# Substitutions in a minibinder against an OmpH family protein

A phenylalanine on a target helix lies at the heart of this site, with glutamines and charged side chains around it. The target is an OmpH family outer membrane protein from a Gammaproteobacteria bacterium, possibly a single domain, and the binder has 70 residues in three helices.

Target: MKKITSALILVSQLFFGSSLLANTDGMAVIDYQAIFFGTDAARQAFEELQESDEYKEITDDIALKDGERKDAADKLEKDGPTMSESEKADLYKKIQSLTQDLQFLAQKRGALEQELGQKLQAEQAETVQKVVNELIIAKKIKLLFRREALAAFEGTNPLINITPEVIELINQESEE

Starting binder: SIIERLYEALDRLADNASPEASFIIFFLKFMLRQAMERSGDGDGDDDDDVVRSIADLLKRLIKIYSAENQ

Modelled complex:
């Protein structure tokens, strides 16, 4: 069995393995993080980030510097026995410098992604709250629990986990 | 740290991922980065909440790859 297939089985069993909460009228669970990142607007915003000049420039520079580091490492491996200690030291310093550059570029790209994630939460907060409030009334929810406040719950039961329904309603409103 | 290694592995995986998988990886990286910011303070109980969130996202990613293999 492939590693990916084994991971699928294990992850599925963790989500379906137990629930200490029975579905009762008026109790529900919500995952706000999944909502903010599960909307069509969030997907489109990420695609736009990936296509932006800044994101592409960082990604291209990472690919270039990673190739340069690989070339320097290959040269050291192939030609090292015949190189002077000064020449080897120069290559080691180049590899170290490229590694530091790559770490900085990865952090820079990650910061753009983190900024988008925070923006998605901030921009969607009002709409999410509006939809959740409407759903609380419509489904007569008395207690709505954040997912992270619970040790376990039936995540695949739509009577308990309203997260997918909130996402669907938000997506429908954005199609106006 | 283990979280940092997972973040770096996901970053590499995203470069060749389908658009849907790439988006799920983006969310996973966001959650991992938030966990790295909190765990630098020794706030261990909050790490369990992050691990559960990551596991849910991995389930969705695995479902996507399962559908692609069918």
């Amino acid at each position: 069995m492939k590693k990916i297939t084994s991971a699928l089985i294990l992850v599925s069993q963790l989500f379906f393995g137990s629930s200490l909460l029975a579905n009762t009228d008026g109790m529900a669970v919500i995952d706000y993080q999944a909502i903010f990142f599960g909307t069509d607007a969030a997907r489109q915003a990420f695609e736009e980030l990936q296509e932006s000049d800044e994101y592409k420039e960082i990604t291209d520079d990472i690919a270039l510097k990673d190739g340069e580091r690989k070339d320097a490492a290959d040269k050291l491996e192939k030609d090292g026995p015949t190189m002077s200690e000064s020449e080897k030291a120069d290559l080691y310093k180049k590899i170290q410098s490229l590694t530091q550059d790559l770490q900085f570029l990865a952090q820079k790209r990650g910061a753009l992604e983190q900024e988008l994630g925070q923006k998605l939460q901030a921009e969607q907060a009002e709409t999410v709250q509006k939809v959740v409030n409407e759903l609380i009334i419509a489904k007569k929810i008395k207690l709505l629990f954040r997912r992270e406040a619970l040790a376990a719950f039936e995540g695949t039961n739509p009577l308990i986990n309203i997260t997918p329904e909130v996402i669907e309603l938000i997506n429908q409103e954005s199609e106006e | 740290s283990i979280i940092e290694r997972l973040y770096e592995a996901l970053d590499r995986l995203a470069d060749n991922a389908s658009p849907e998988a790439s988006f799920i990886i983006f969310f996973l990286k966001f959650m991992l980065r938030q966990a790295m910011e909190r765990s630098g303070d020794g706030d261990g109980d909050d790490d369990d909440d992050v691990v559960r969130s990551i596991a849910d996202l991995l389930k969705r990613l695995i479902k996507i790859y399962s559908a692609e293999n069918q």

That phenylalanine is the target's F37, which faces binder helix 2. All structures and changes in binding here are computed by a model that judges predicted interfaces; none is measured. Substitutions are always in the binder, and each mutant is compared with the working design, the best so far.

## 1. F23Y, K29F, M31Q, K63R

What follows from F23->Y, K29->F and M31->Q in helix 2, with K63->R in helix 3?

Result: The combination is predicted to be severely damaging, and the model cannot place the mutant reliably. In the starting binder, F23 rests against target F37, A42, R43 and F46, K29 forms a salt bridge with target E113, and M31 meets target Q33; K63 has no lasting partner. Burying a hydroxyl or losing the salt bridge could be costly, but neither is tested alone.

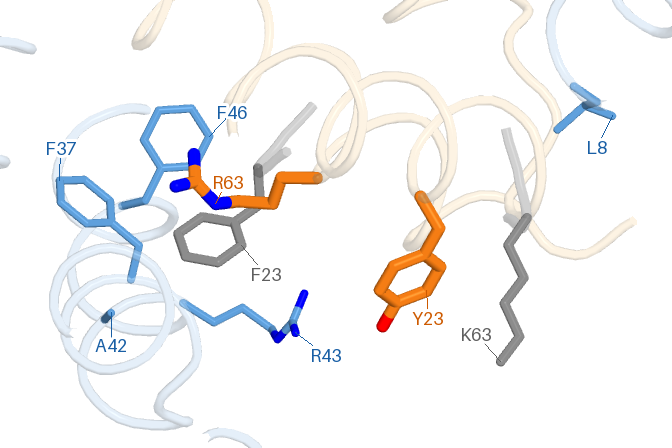
F23->Y and K63->R with target F37, A42, R43 and F46, showing old side chains in gray, new ones in orange and target residues in blue. These views use one predicted model apiece and draw its polar contacts as dashes; some don't hold up in repeat predictions, and the text doesn't count them.

## 2. F30Y, I62T

How does the binder respond to F30->Y in helix 2 and I62->T in helix 3?

Result: The pair is predicted to be neutral and is not kept. Y30 retains the ring's contacts with target F37, Q114 and G117, gives up target Q118, and now hydrogen-bonds to target Q121. Binder position 62 stays off the interface. The binder moves, its S22 reaching target F46 as its M31 leaves target Q33, so gains and losses may cancel.

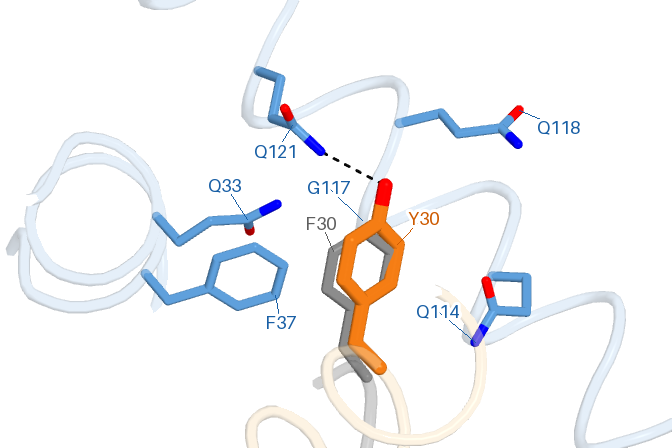
F30->Y with target F37, Q114, G117, Q118 and Q121.

## 3. F26E, D49N

What do F26->E in helix 2 and D49->N in helix 3 do together?

Result: They bring a large predicted loss, with no dependable binding arrangement. Binder F26 normally nestles among target F37, F46, E113, L116 and L120, while D49 lies against target E148. Glutamate is the likelier culprit, since it would put a negative charge in a largely hydrophobic pocket beside another acid.

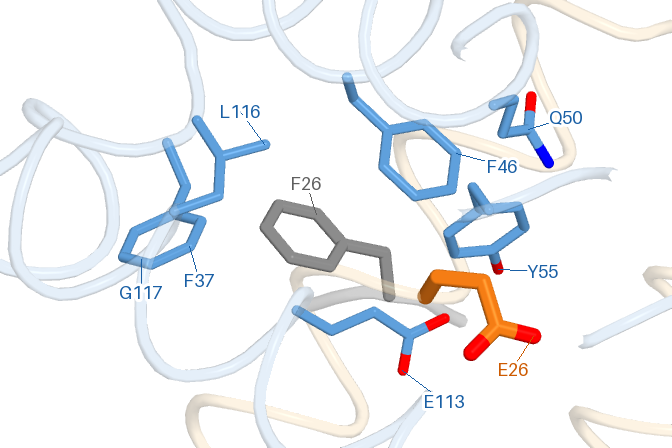
F26->E with target F37, F46, E113 and L116.

## 4. D11E

What is the effect of D11->E in helix 1?

Result: Predicted affinity is lower. Like the aspartate, E11 pairs with target R109 and sits near the similarly charged target E113. The contacts alone do not explain the loss, though the binder shifts, perhaps to accommodate the extra methylene.

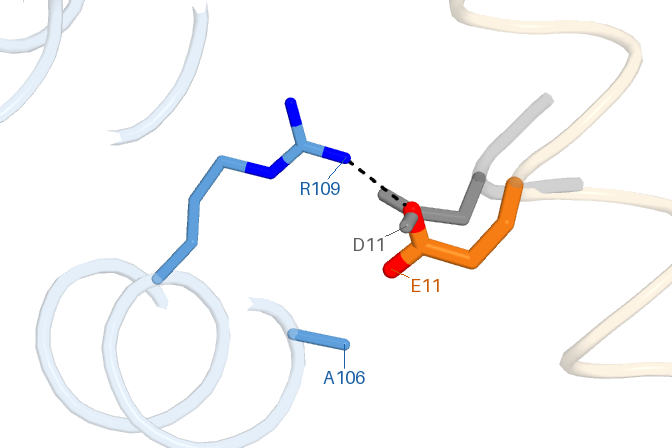
D11->E with target A106 and R109.

## 5. D15L, S53A, D56L, I62M

How does D15->L in helix 1 fare alongside S53->A, D56->L and I62->M in helix 3?

Result: This mutant is predicted to be deleterious. L15 only grazes target I62 and R109, where D15 had a salt bridge to that arginine. A53 and L56 give up a hydrogen bond and a salt bridge to target R147, and M62 remains without a partner. The binder also moves, drawing its F23 away from target F37 and its M31 from target Q33. Removing several polar links at once probably accounts for the loss.

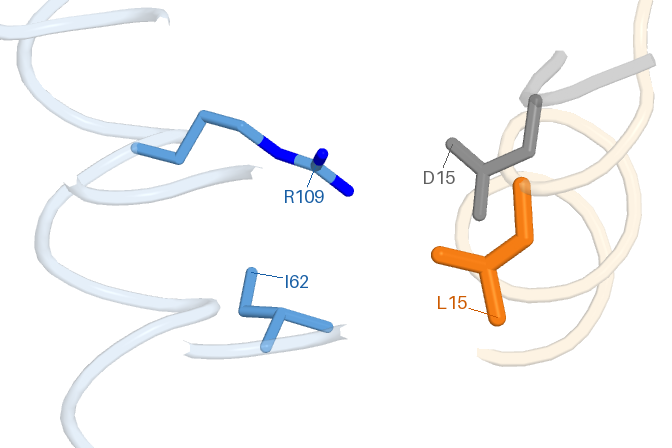
D15->L with target I62 and R109.

## 6. F26E, F27Y, R33Q, D49K

What happens with F26->E, F27->Y and R33->Q in helix 2, plus D49->K in helix 3?

Result: The predicted loss is large, and the complex has no trustworthy geometry. Binder F27 had covered target Q33, A34 and F37, binder R33 had hydrogen-bonded to the backbone of target G110, and D49 had adjoined target E148. Mutant 3 shares F26->E and the same outcome, which strengthens the suspicion that this pocket rejects an acid.

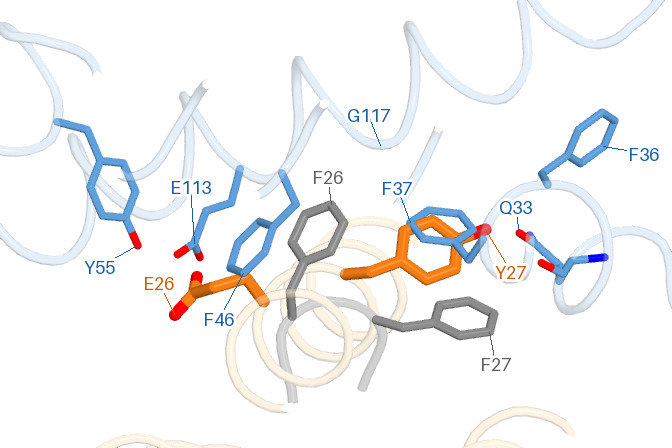
F27->Y and F26->E with target Q33, F37, F46 and E113.

## 7. F30R

What does F30->R in helix 2 do by itself?

Result: It is predicted to be highly damaging, leaving the binder's placement uncertain. The original ring lies across target F37 and the helical stretch of Q114, G117, Q118 and Q121. Glycine has no side chain, so it leaves a flat patch that a phenylalanine or tyrosine can cover. Flexible, charged arginine presumably fits it poorly.

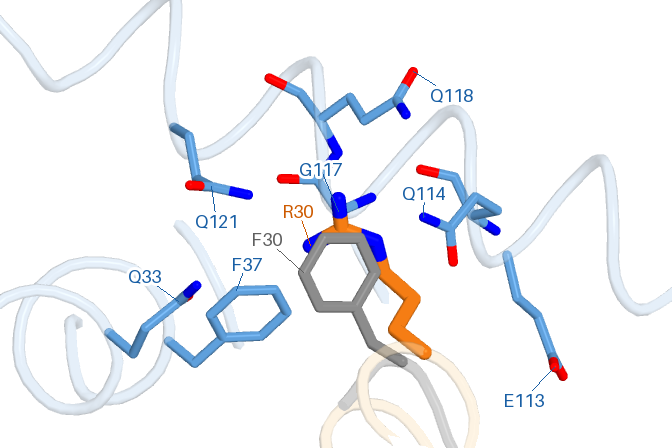
F30->R with target F37, Q114, G117, Q118 and Q121.

## 8. F27V

And what of F27->V, also in helix 2?

Result: This substitution is predicted to be advantageous, and the mutant becomes the working design. Valine keeps the contact with target F37 but releases target Q33 and A34. A gain from fewer contacts suggests that the ring was crowding this spot.

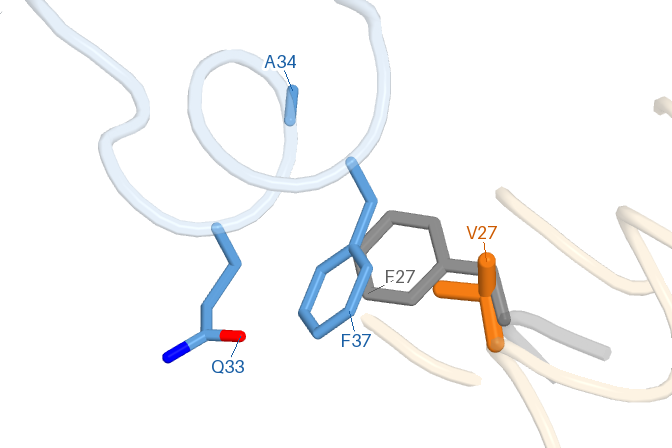
F27->V with target Q33, A34 and F37.

## 9. D49Q

How does D49->Q in helix 3 compare with the working design?

Result: It is predicted to be tolerated, without benefit, and is left behind. Glutamine leans on target E148 just as aspartate does. Removing a negative charge beside an acid might seem helpful, but the charge here apparently matters little.

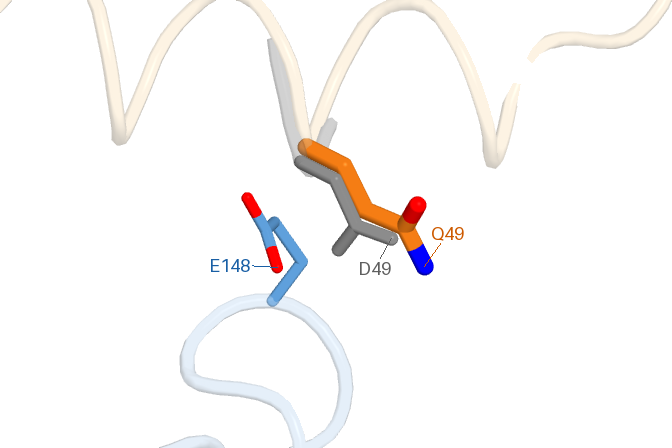
D49->Q with target E148.

## 10. K29M, F30W, R52Q, D56N

What comes of K29->M and F30->W in helix 2, with R52->Q and D56->N in helix 3?

Result: Predicted affinity is much lower, and no convincing complex emerges. Neutral side chains at binder 29 and 56 cannot keep the salt bridges to target E113 and R147, and tryptophan may be too broad for the patch by target G117. Removing binder R52's positive charge near target R147 does not rescue the set. The individual effects cannot be separated.

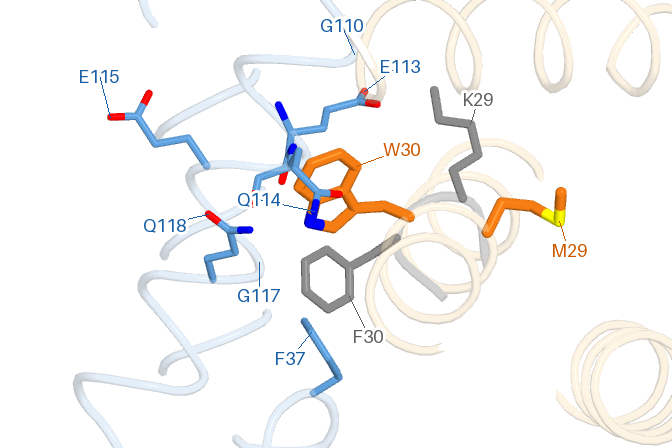
F30->W and K29->M with target F37, E113, Q114 and G117.

## 11. K63A

What is expected from K63->A in helix 3?

Result: The substitution is predicted to be neutral, so the working design stands. Neither lysine nor alanine holds a contact with the target. Binder R52 is no longer near target R147, to no evident advantage.

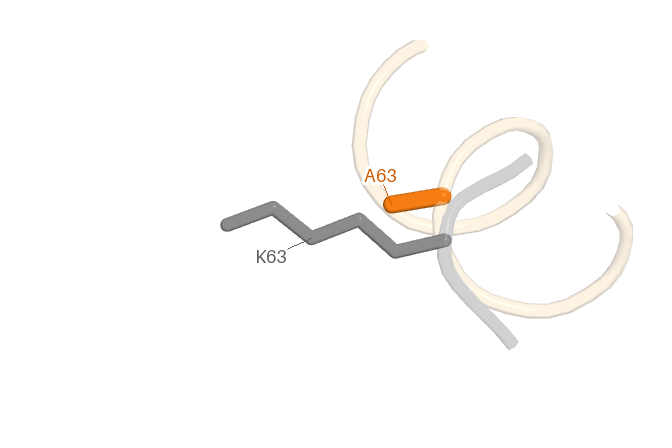
K63->A, with no target residue near enough to draw.

## 12. Y7N, D11W

How do Y7->N and D11->W in helix 1 affect the design?

Result: Together they are predicted to be strongly deleterious, and the model settles on no clear docking. Binder Y7 only brushes target G110, whereas D11 pairs with target R109. Replacing that small acid with a bulky ring is the more plausible cause, although Y7->N may contribute.

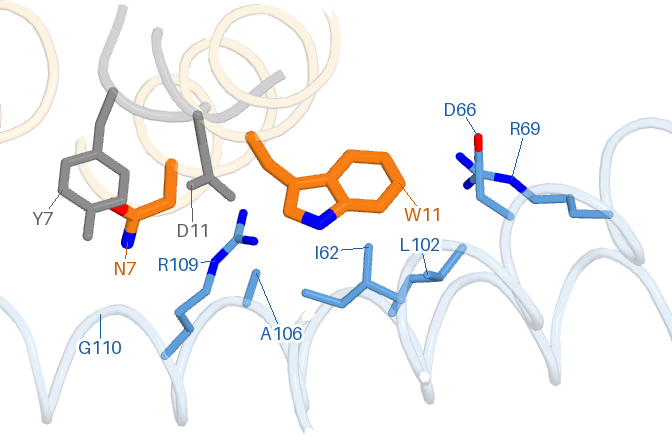
D11->W and Y7->N with target A106, R109 and G110.

## 13. A14S, S22Q, V27G, M31R

What follows from A14->S in helix 1, with S22->Q, V27->G and M31->R in helix 2?

Result: There is a predicted gain, and all four enter the working design. Q22 hydrogen-bonds to target Q50, which the shorter serine had only skimmed in the previous design. Binder R31 reaches target Q33 and forms a salt bridge with target D31, where methionine had ceased to hold a contact. G27 scarcely meets target F37, and S14 has no partner.

The longer polar side chains may outweigh the loss of binder D49's contact with target E148 and D56's bridge to target R147, but no substitution can be credited alone.

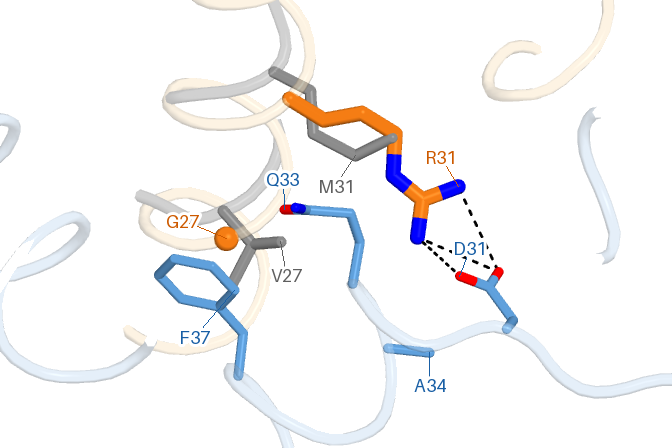
M31->R and V27->G with target D31, Q33, A34 and F37.

## 14. D15E, F23R, Q34S, E37D

What results from D15->E in helix 1, with F23->R, Q34->S and E37->D in helix 2?

Result: The set is predicted to be very damaging. Binder E15 keeps the bridge to target R109, S34 gains a hydrogen bond to target Q114, and D37 remains marginal. Binder R33 also regains its bond to the backbone of target G110. R23, however, loses the ring's contacts with target F37 and A42 and brings a positive charge beside target R43. Poorer packing and repulsion there are the likeliest explanation.

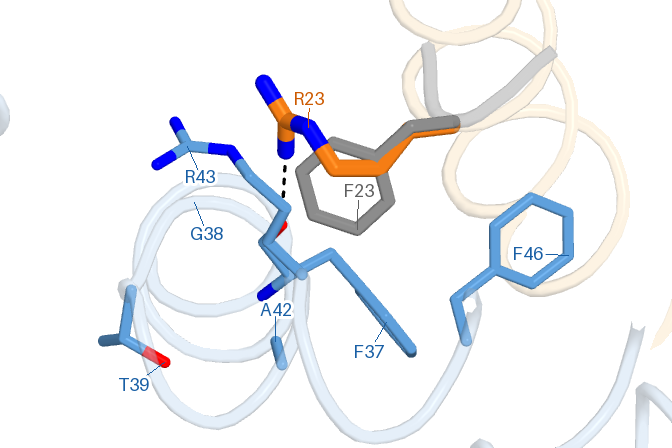
F23->R with target F37, A42, R43 and F46.

## 15. D43L, L57R

What do D43->L in a loop and L57->R in helix 3 do?

Result: The pair is predicted to be beneficial and is carried forward. R57 extends to target A34, which leucine did not engage, while binder position 43 stays clear of the target. Binder D56 recovers its bridge to target R147 and binder R33 its bond to target G110, though binder R31 loses its bridge to target D31. The gain may reflect this wider adjustment as much as arginine's reach.

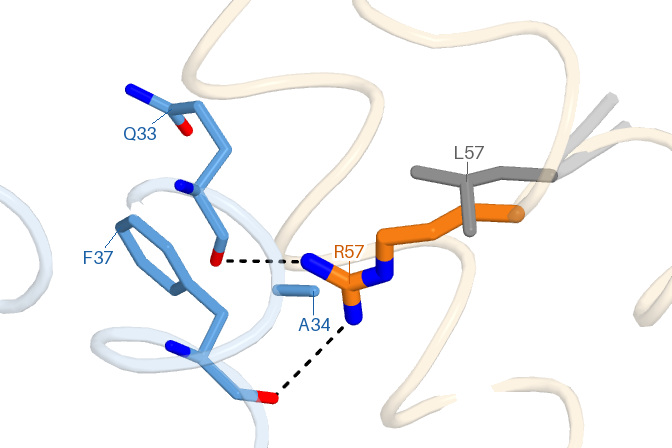
L57->R with target Q33, A34 and F37.

## 16. Y7L, D15F, G44S, D56E

How does a mutant with Y7->L and D15->F in helix 1, G44->S in a loop and D56->E in helix 3 fare?

Result: Predicted affinity falls, and the mutant is dropped. F15 finds target I62, D66 and L102, but the binder repositions and both its salt bridges to target R109 disappear. Binder E56 loses target R147, F23 leaves target F37, and neither L7 nor S44 engages the target. The new contacts, including a hydrogen bond from binder S14 to target R109, seem insufficient compensation.

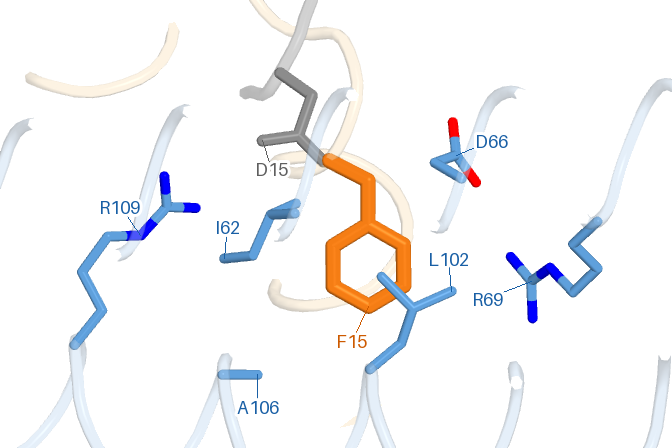
D15->F with target I62, D66, L102 and R109.

## 17. Y7L, E8A, D11E, D56E

What happens with Y7->L, E8->A and D11->E in helix 1, plus D56->E in helix 3?

Result: This is a predicted loss, so the working design is unchanged. Binder E11 keeps the bridge to target R109, L7 and A8 contact nothing, and E56 again misses target R147. Binder R57 leaves target A34 and approaches the like-charged R147, while binder R33 loses its hydrogen bond to target G110. D11->E was already unfavorable alone, and the longer acid at 56 may add to the cost.

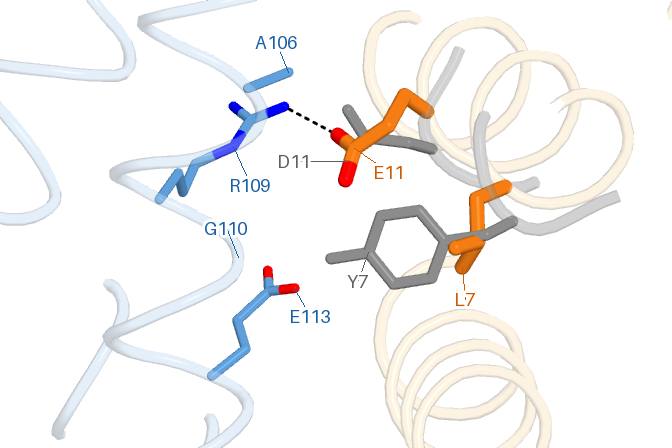
D11->E and Y7->L with target A106, R109, G110 and E113.

## What the predictions favor

The best design is mutant 15, with much higher predicted affinity than the start and a confidently modelled interface. Overall it carries A14->S, S22->Q, F27->G, M31->R, D43->L and L57->R.

Final binder: SIIERLYEALDRLSDNASPEAQFIIFGLKFRLRQAMERSGDGLGDDDDDVVRSIADRLKRLIKIYSAENQ

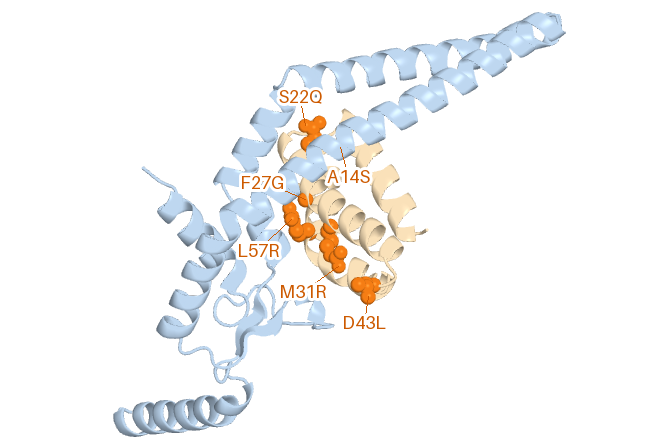
The final complex, with the target in pale blue, the binder in pale orange and side chains that differ from the start as orange spheres.

The predictions favor aromatic rings at binder positions 23, 26 and 30, gathered around target F37. Phenylalanine suits all three, and tyrosine appears tolerated at 30. Every mutant that puts a charge at one of them suffers a large predicted loss, although only F30->R is tested alone. Neighboring position 27 does better with a small residue.

Around this core, the favored binder keeps D11 and D15 against target R109, K29 against target E113, R33 at the backbone of target G110, and D56 against target R147. Long polar side chains at 22, 31 and 57 reach target Q50, Q33 and A34, though their benefit is seen only in combinations. Binder positions 49 and 63 offer some latitude.

The changes to avoid, on these predictions, are charging the aromatic core, replacing the acids that face target R109 with hydrophobic residues, and lengthening D11 or, less certainly, D56 to glutamate.